Designing a minibinder against a Panagrolaimus CPL domain-containing protein

The target is a CPL domain-containing protein from Panagrolaimus, and the sequence used here may be just one domain of it. The site is a largely helical surface toward its N-terminus, met by the second and third helices of a 75-residue minibinder.

Target sequence: MAANMEELLFNKMTSTLVLNMLEPEVENEPFKRVIDDEDKIACFKAIAEVVGKEFIPFNLEGDPHIIEAGCARFAFMNLLKRDDLQGNIKLSDYLAELPSDHLGSFIAINNGCFVLRNMVKSGSAKAKIAVTKAANLKALKKSPHIGAKHLMEELESK

Starting binder: FLEEFKRIAKGMTSKELFFLGQRIIFMLRNVPLSPEERRTLLSMLYATLEQMLPNQRRRRRRRRRGGSPDDDDDN

Modelled complex:
């Protein structure tokens, strides 16, 4: 399952199933868990690998990057928006392992700013450190993107 | 039993597999299951997703009989 994560995310039906499988679980209710912790970790690592693929902003050639593309973007952003509700296994912890220059490149597009903002909002200390290191504050202050304002606000929040 | 399920799944359309997958997730989340029942349903869910992949892979080149390149109908 995790080995084919990119293909699963770039199809509307399979990406919907993946999103439903990885939704935050109700705390203290093991029978409400869909997948095991081990599989969830493998899935989040696989998603982070897809996000770690080369990002060329506004590239209309070839396959689009997950932070720009339709159903894959929808599934990814919905998981990330609710990452604060995930327990010890957070998607943001694996996204934080991406190279700093790769994460920093996301500010080039509005949704990329929201990706970084949601990584910080997840409650992952590792992700906050990684985004703080990666985000060029001077570039964010000059950015026309609404997401850049939200990212700066999130980084200033305590 | 799992091998029989996999044989049946090969004959299902992507839409049928999608609804089956949704039903399996619902059971895993909402029905009290024995450890063996959970293991079986998880295996079925993973097999369902795996069967949906061949339809996508056949359309990776986005071309079949002149149909829409983004339409999964060309599987």
């Amino acid at each position: 399952m995790a080995a084919n994560m990119e293909e699963l995310l770039f199809n509307k039906m399979t990406s919907t199933l993946v999103l439903n499988m990885l939704e935050p679980e109700v705390e203290n209710e093991p029978f409400k868990r869909v997948i095991d912790d081990e599989d969830k970790i493998a899935c989040f690592k696989a998603i982070a690998e897809v996000v770690g693929k080369e990002f060329i902003p506004f590239n209309l050639e070839g396959d689009p990057h997950i932070i720009e593309a339709g159903c894959a973007r929808f599934a990814f952003m919905n998981l990330l928006k609710r990452d604060d509700l995930q327990g010890n296994i957070k998607l943001s912890d694996y996204l934080a392992e991406l190279p700093s220059d790769h994460l920093g490149s996301f500010i080039a597009i509005n949704n990329g700013c929201f990706v970084l903002r949601n990584m910080v909002k997840s409650g992952s200390a590792k992700a906050k450190i990684a985004v703080t290191k990666a985000a060029n504050l001077k570039a964010l202050k000059k950015s026309p993107h609404i997401g850049a304002k939200h990212l700066m606000e999130e980084l200033e929040s305590k | 039993f799992l091998e029989e399920f996999k044989r049946i799944a090969k004959g299902m359309t992507s839409k049928e597999l999608f609804f089956l997958g949704q039903r399996i997730i619902f059971m895993l989340r909402n029905v009290p299951l024995s450890p063996e029942e959970r293991r079986t349903l998880l295996s079925m869910l993973y097999a369902t997703l795996e069967q949906m992949l061949p339809n996508q892979r056949r359309r990776r080149r986005r071309r079949r009989r002149g149909g829409s390149p983004d339409d999964d109908d060309d599987n």

The site mixes nonpolar target residues, such as Met13, Leu17, Met21 and Val34, with polar ones, such as Glu7, Thr14 and Asp39. All structures and outcomes here come from computation, and none from experiment. Each variant is compared with the reference, the best design so far, which at first is the starting binder.

What is the effect of Met52Leu/Gln56Asp on binding? Negative, by prediction, so the reference stays. On the binder's third helix, Met52 lies against the target's Met13, Thr14 and Leu17, while leucine keeps only Thr14. Binder Gln56 touches the target's Asn11 and hydrogen-bonds to Thr14 and the Glu7 backbone, whereas aspartate holds no lasting contact. The salt bridge from binder Arg57 to target Glu7 also goes. Shorter side chains and a negative charge near Glu7 are plausible causes, but the two edits cannot be separated.

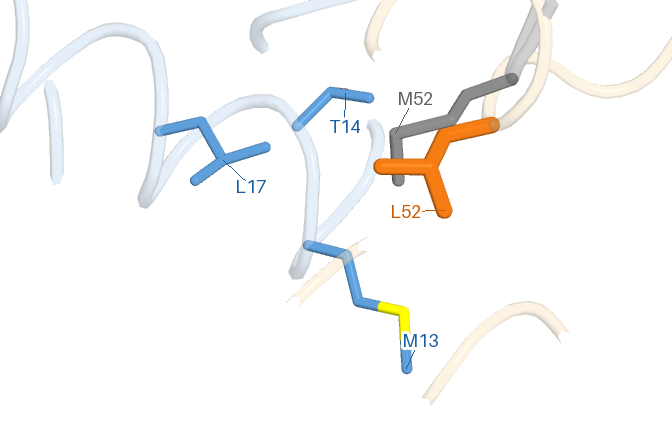
Met52Leu near the target's Met13, Thr14 and Leu17, with the old side chain gray, the new one orange and target residues blue. Only one of the repeated predictions is pictured each time, with dashes for its possible hydrogen bonds; some don't hold up in repeat predictions, and the text doesn't count them.

Is Lys15Arg worth making? Not for binding, as no change is expected. On the binder's second helix, lysine and arginine both merely graze the target's Met13. The edit preserves the charge at a marginal position and is not carried forward.

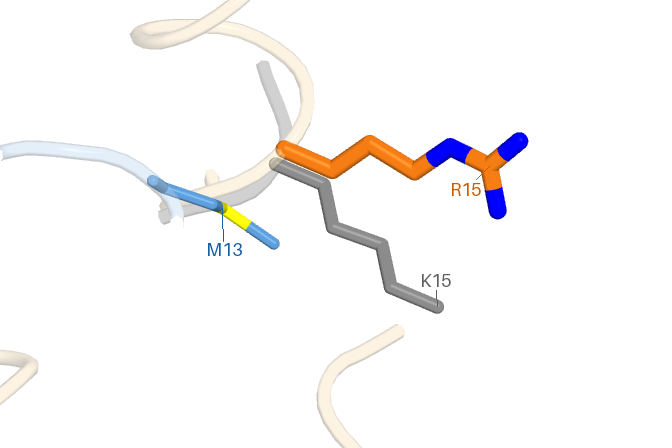
Lys15Arg beside the target's Met13.

After Leu53Val/Arg60Gln, how well does the binder bind? Probably about as well as before, and the reference is unchanged. On the third helix, Leu53 rests against the target's Asn4, Glu7 and Leu8, and the smaller valine keeps Asn4 and Leu8. Glutamine gives up the salt bridge from binder Arg60 to target Glu7, and binder Met52 loses target Met13. These contacts appear dispensable, perhaps in part because binder Arg57 still pairs with Glu7.

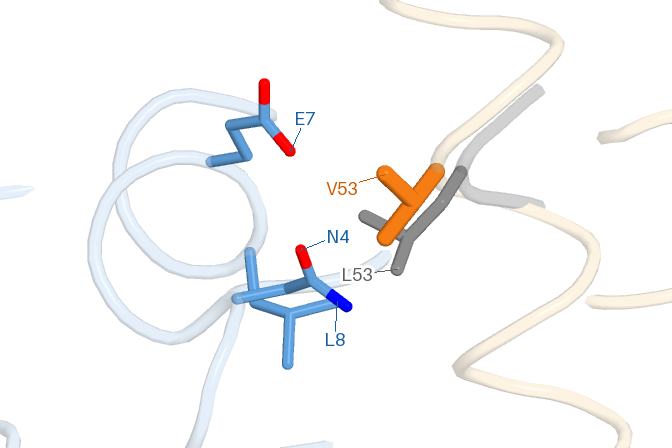
Leu53Val with the target's Asn4, Glu7 and Leu8.

Would the Pro32Arg variant bind better or worse than the reference? Neither; it is predicted to be about the same and is set aside. Pro32, in the loop between the binder's second and third helices, has no lasting contact with the target. The longer arginine only brushes the target's Phe31.

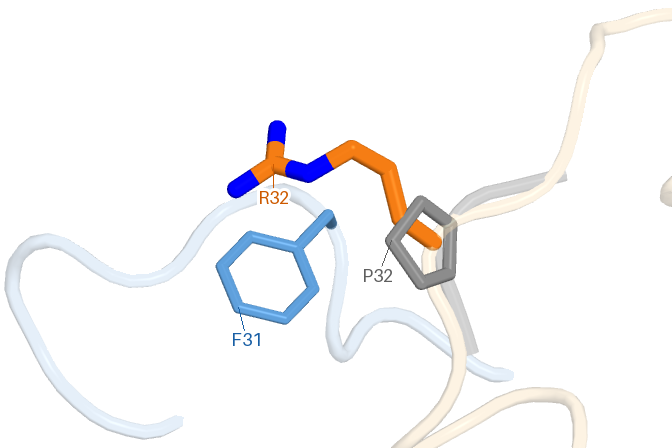
Pro32Arg near the target's Phe31.

What is the call on Phe18Tyr: keep, cut or indifferent? Indifferent; predicted binding is flat, so phenylalanine stays. Either ring, on the binder's second helix, covers the target's Met13, Thr16 and Leu17, suggesting that this patch has room for an added hydroxyl. Elsewhere, binder Gln22 gains a hydrogen bond to target Asn20, while binder Gln56 loses its bond to the target's Glu7 backbone.

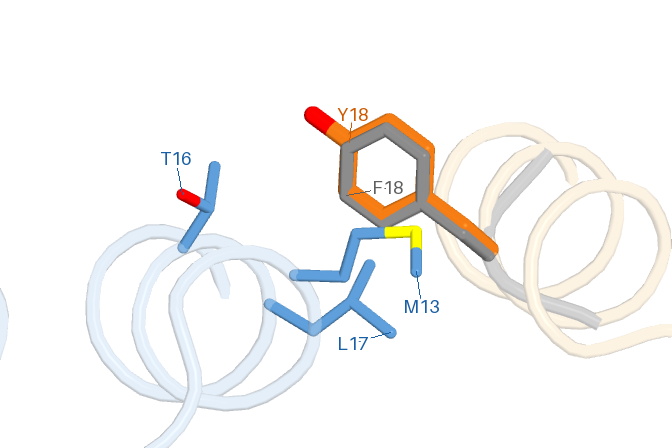
Phe18Tyr against the target's Met13, Thr16 and Leu17.

What does Leu28Trp do to binding? The predicted effect is strongly negative, and the edit is dropped. Leu28, on the second helix, sits against the target's Val34. Tryptophan keeps that contact and adds packing and a backbone hydrogen bond with target Arg33. Binder Arg29 also gains a salt bridge to target Glu23, and binder Tyr46 reaches target Met21. However, binder Ile25 loses target Val34, binder Arg38 loses its bond to the Val34 backbone, and Tyr46 loses target Ile35. The bulky ring probably disturbs the fit around this target loop by more than the new contacts repay.

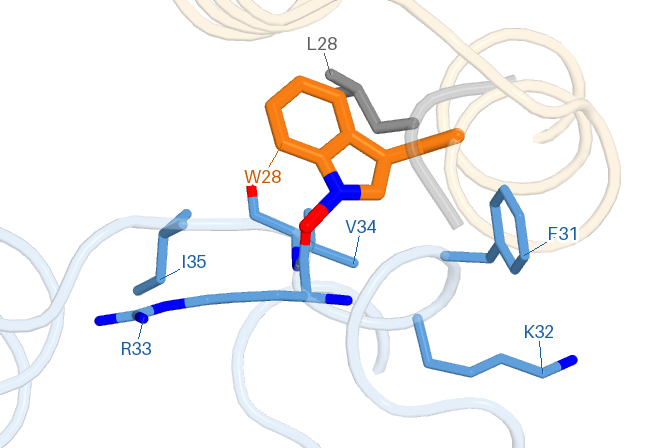
Leu28Trp beside the target's Phe31, Lys32, Arg33, Val34 and Ile35.

Is there a case for Ser68Pro? Not for binding, which is expected to stay level, so serine remains. The position lies in the binder's highly charged C-terminal tail, where neither residue settles against the target. Proline restricts the backbone, apparently to no effect this far out.

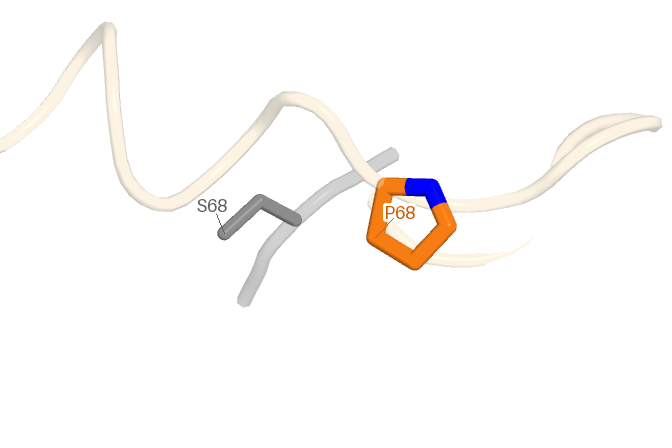
Ser68Pro, with the old binder laid onto the new pose and no target residue close enough to draw.

With Leu28Met, how well does the binder bind? Probably about as well as before, and the reference stands. Methionine meets the target's Val34 just as leucine does. Binder Tyr46 gains target Met21, while binder Leu42 loses target Ile35 and binder Arg38 loses its bond to the target's Val34 backbone. A slim, flexible chain seems to fit where tryptophan does not. Since that Arg38 bond disappears in both variants, its loss alone is unlikely to explain the tryptophan result.

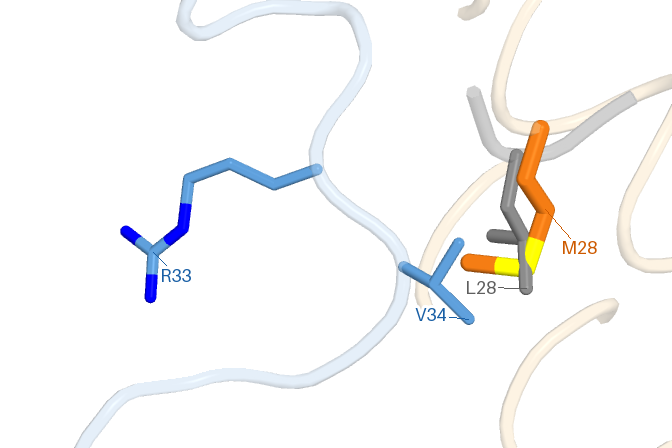
Leu28Met with the target's Arg33 and Val34.

Would Arg38Lys/Tyr46Arg bind better or worse than the reference? Worse, according to the prediction, and neither edit is kept. Both lie on the third helix. Arg38 hydrogen-bonds to the target backbone at Arg33 and Val34, while lysine holds only Arg33. Tyr46 nestles against the target's Met1, Ile35 and Asp39 and hydrogen-bonds to Asp39. Arginine there keeps only Met1 and forms no salt bridge with Asp39, despite the complementary charge. Losing the ring's packing may matter, though neither edit is tested alone.

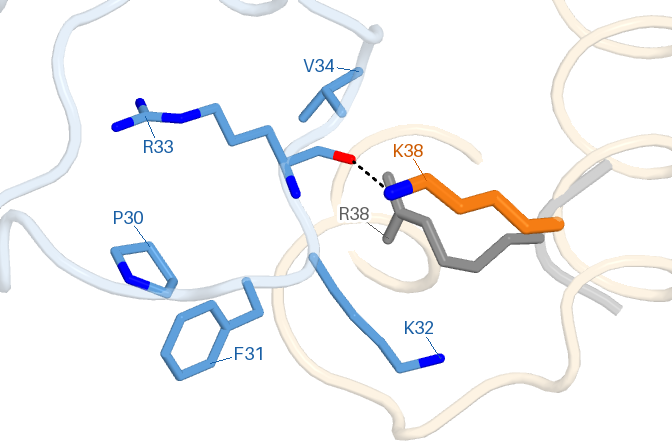
Arg38Lys beside the target's Pro30, Phe31, Lys32, Arg33 and Val34.

Keep, cut or indifferent on Asn30His/Pro32Arg? Keep; predicted binding improves, and this variant becomes the reference. At the end of the binder's second helix, neither Asn30 nor His30 has a lasting target contact. Unlike proline, binder Arg32 now lies against the target's Phe31, and binder Arg38 gains a salt bridge to target Asp36. Pro32Arg alone is neutral, so histidine may help position the loop, but without testing it separately the gain belongs to the pair.

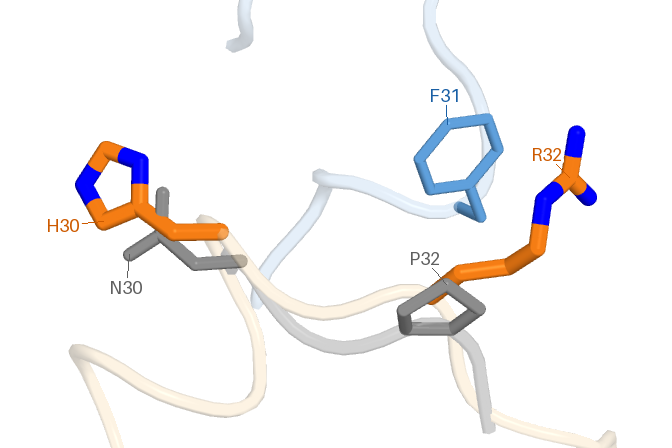
Pro32Arg and Asn30His, with the target's Phe31.

What is the effect of Arg32Leu? Negative, in the model, so arginine stays. Leucine still contacts the target's Phe31, and the contact changes occur farther off. Binder Pro54 gains target Glu7, but binder Leu49 loses target Met21, and binder Gln56 loses target Asn11 and its hydrogen bond to Thr14. Arginine may suit this loop better by lying along an aromatic ring while keeping its charge in water, although the local contacts do not explain the drop.

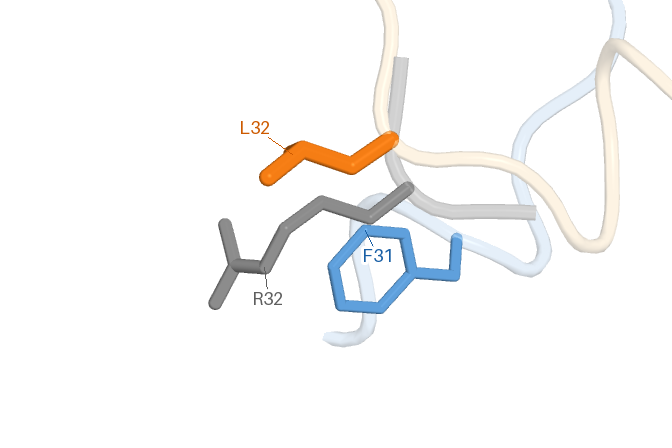
Arg32Leu next to the target's Phe31.

Is Phe1Ala worth making? Probably, yes. A gain in binding is predicted, and the variant becomes the reference, with His30 and Arg32 retained. Neither phenylalanine nor alanine at the binder's N-terminus makes lasting contact with the target, so the contacts offer no explanation for the gain.

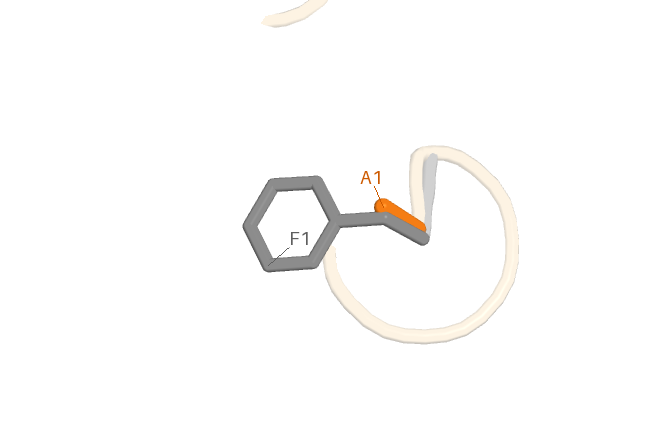
Phe1Ala, with no target residue close enough to draw.

How well does the binder bind after Tyr46Phe? Probably about as well as before, so tyrosine stays. Phenylalanine loses the hydrogen bond to the target's Asp39 but still packs against Met1, Ile35 and Asp39, and adds Met21. Binder Leu49 loses target Met21, and binder Arg38 no longer sits close to the like-charged target Arg33. The ring appears to matter more than its hydroxyl, which fits the poorer prediction for the pair containing Tyr46Arg.

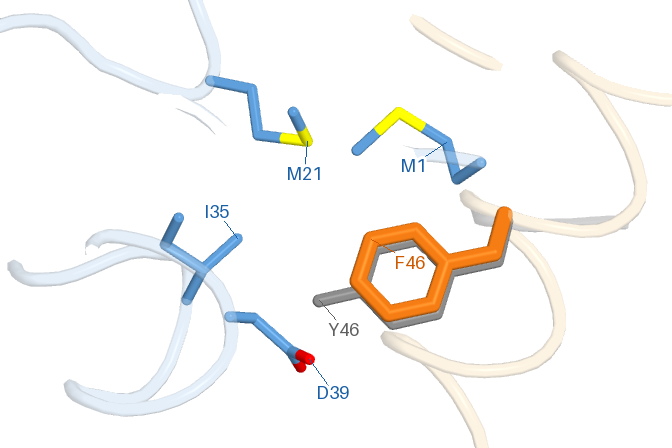
Tyr46Phe among the target's Met1, Met21, Ile35 and Asp39.

Would Phe18Pro/Arg38His bind better or worse than the reference? Far worse, by prediction, and the pair is discarded. Proline at binder position 18 keeps the target's Met13 but loses Thr16 and Leu17. Histidine at binder position 38 avoids the close approach of like charges at target Arg33 and keeps the bond to its backbone, but loses the bond to Val34. The binder shifts on the target, with its Ile25 losing Val34, its Leu49 losing Met21 and its Arg57 losing the Glu7 salt bridge. Proline both removes the aromatic ring and tends to disrupt helices, though histidine may share the blame.

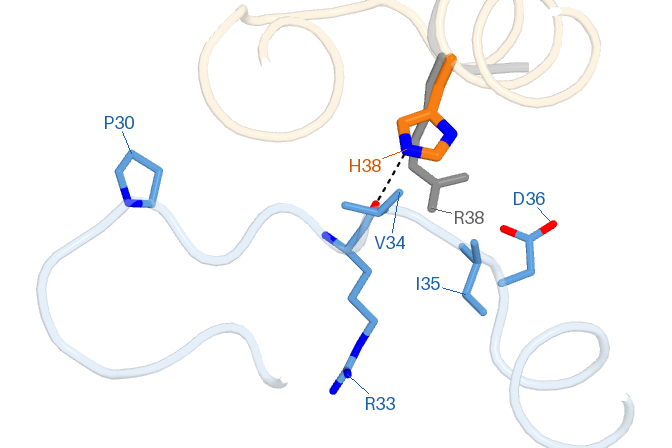
Arg38His beside the target's Pro30, Arg33, Val34, Ile35 and Asp36.

What is the call on Phe18Ile? Cut; predicted binding worsens sharply. Isoleucine keeps the target's Met13 and Leu17 but loses Thr16. Binder Ile25 also loses target Leu17, and a new hydrogen bond from binder Arg29 to target Asn20 evidently does not compensate. Given that tyrosine is tolerated here, the patch seems to need a broad ring, and hydrophobicity alone is not enough.

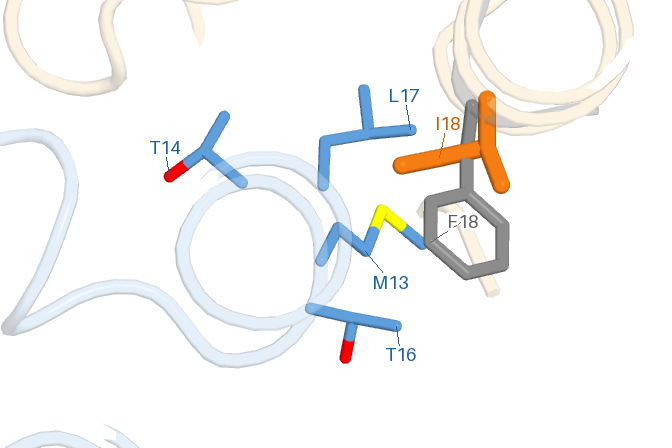
Phe18Ile with the target's Met13, Thr14, Thr16 and Leu17.

What is the effect of Arg23Asp? Neutral, as modelled, and the reference is unchanged. The position is on the binder's second helix, but neither residue engages the target, which probably explains why even a charge reversal is tolerated.

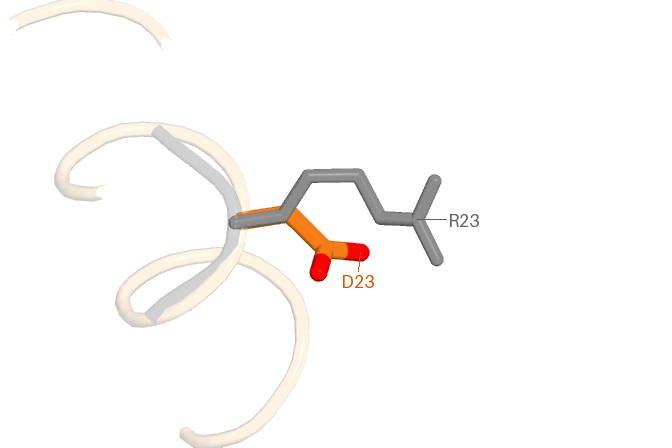
Arg23Asp, with no target residue near enough to show.

Is Arg60Lys worth it? Not for binding; no change is expected, and arginine stays. In the current reference, binder Arg60 on the third helix only skims the target's Glu7 and Phe10, and lysine has no lasting contact. Together with the neutral pair containing Arg60Gln, this suggests a peripheral position.

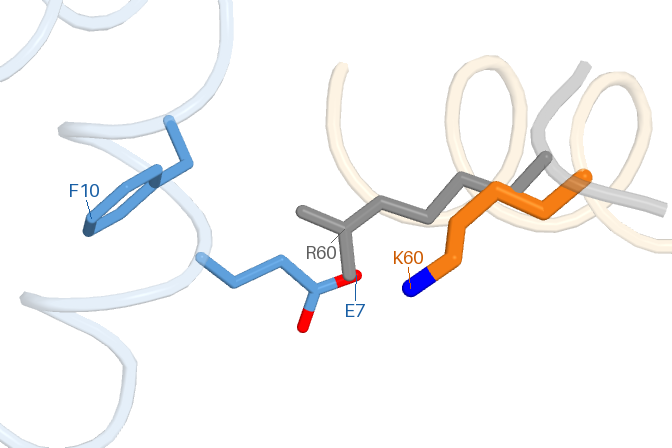
Arg60Lys near the target's Glu7 and Phe10.

The best design overall is the starting binder with Phe1Ala/Asn30His/Pro32Arg. It is predicted to bind better than the start, and its interface is modelled with confidence.

Final binder: ALEEFKRIAKGMTSKELFFLGQRIIFMLRHVRLSPEERRTLLSMLYATLEQMLPNQRRRRRRRRRGGSPDDDDDN

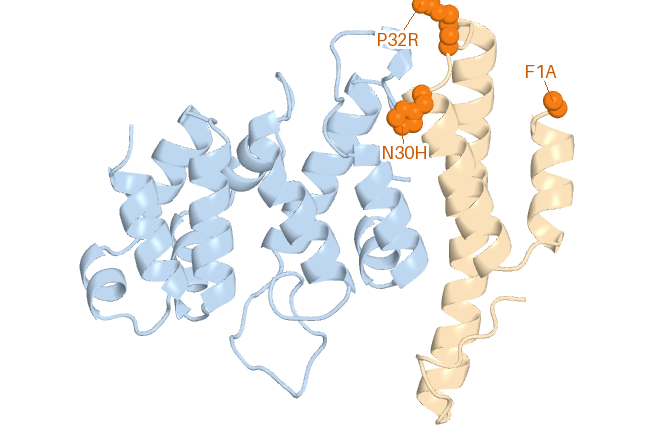
The final complex, with the target pale blue, the binder pale orange and side chains that differ from the start as orange spheres.

Against this target, the predictions favor an aromatic ring at binder position 18, over the target's Met13, Thr16 and Leu17, and a slim nonpolar chain, leucine or methionine, at 28 beside target Val34. Tyrosine or phenylalanine suits binder position 46, against target Met1, Ile35 and Asp39. Binder Ile25, Leu42, Leu45, Leu49 and Met52 complete the nonpolar face, while binder Arg29 and Arg38 bond to the target backbone, binder Gln56 to target Thr14, and binder Arg57 to target Glu7. None of these is edited alone, so their individual weight is uncertain.

The predictions also favor binder His30 together with Arg32 and, for reasons the contacts leave open, Ala1. They are indifferent to the edits tried at binder positions 15, 23, 53, 60 and 68. They argue against isoleucine at 18, tryptophan at 28 and leucine at 32, and against the pairs Met52Leu/Gln56Asp, Arg38Lys/Tyr46Arg and Phe18Pro/Arg38His.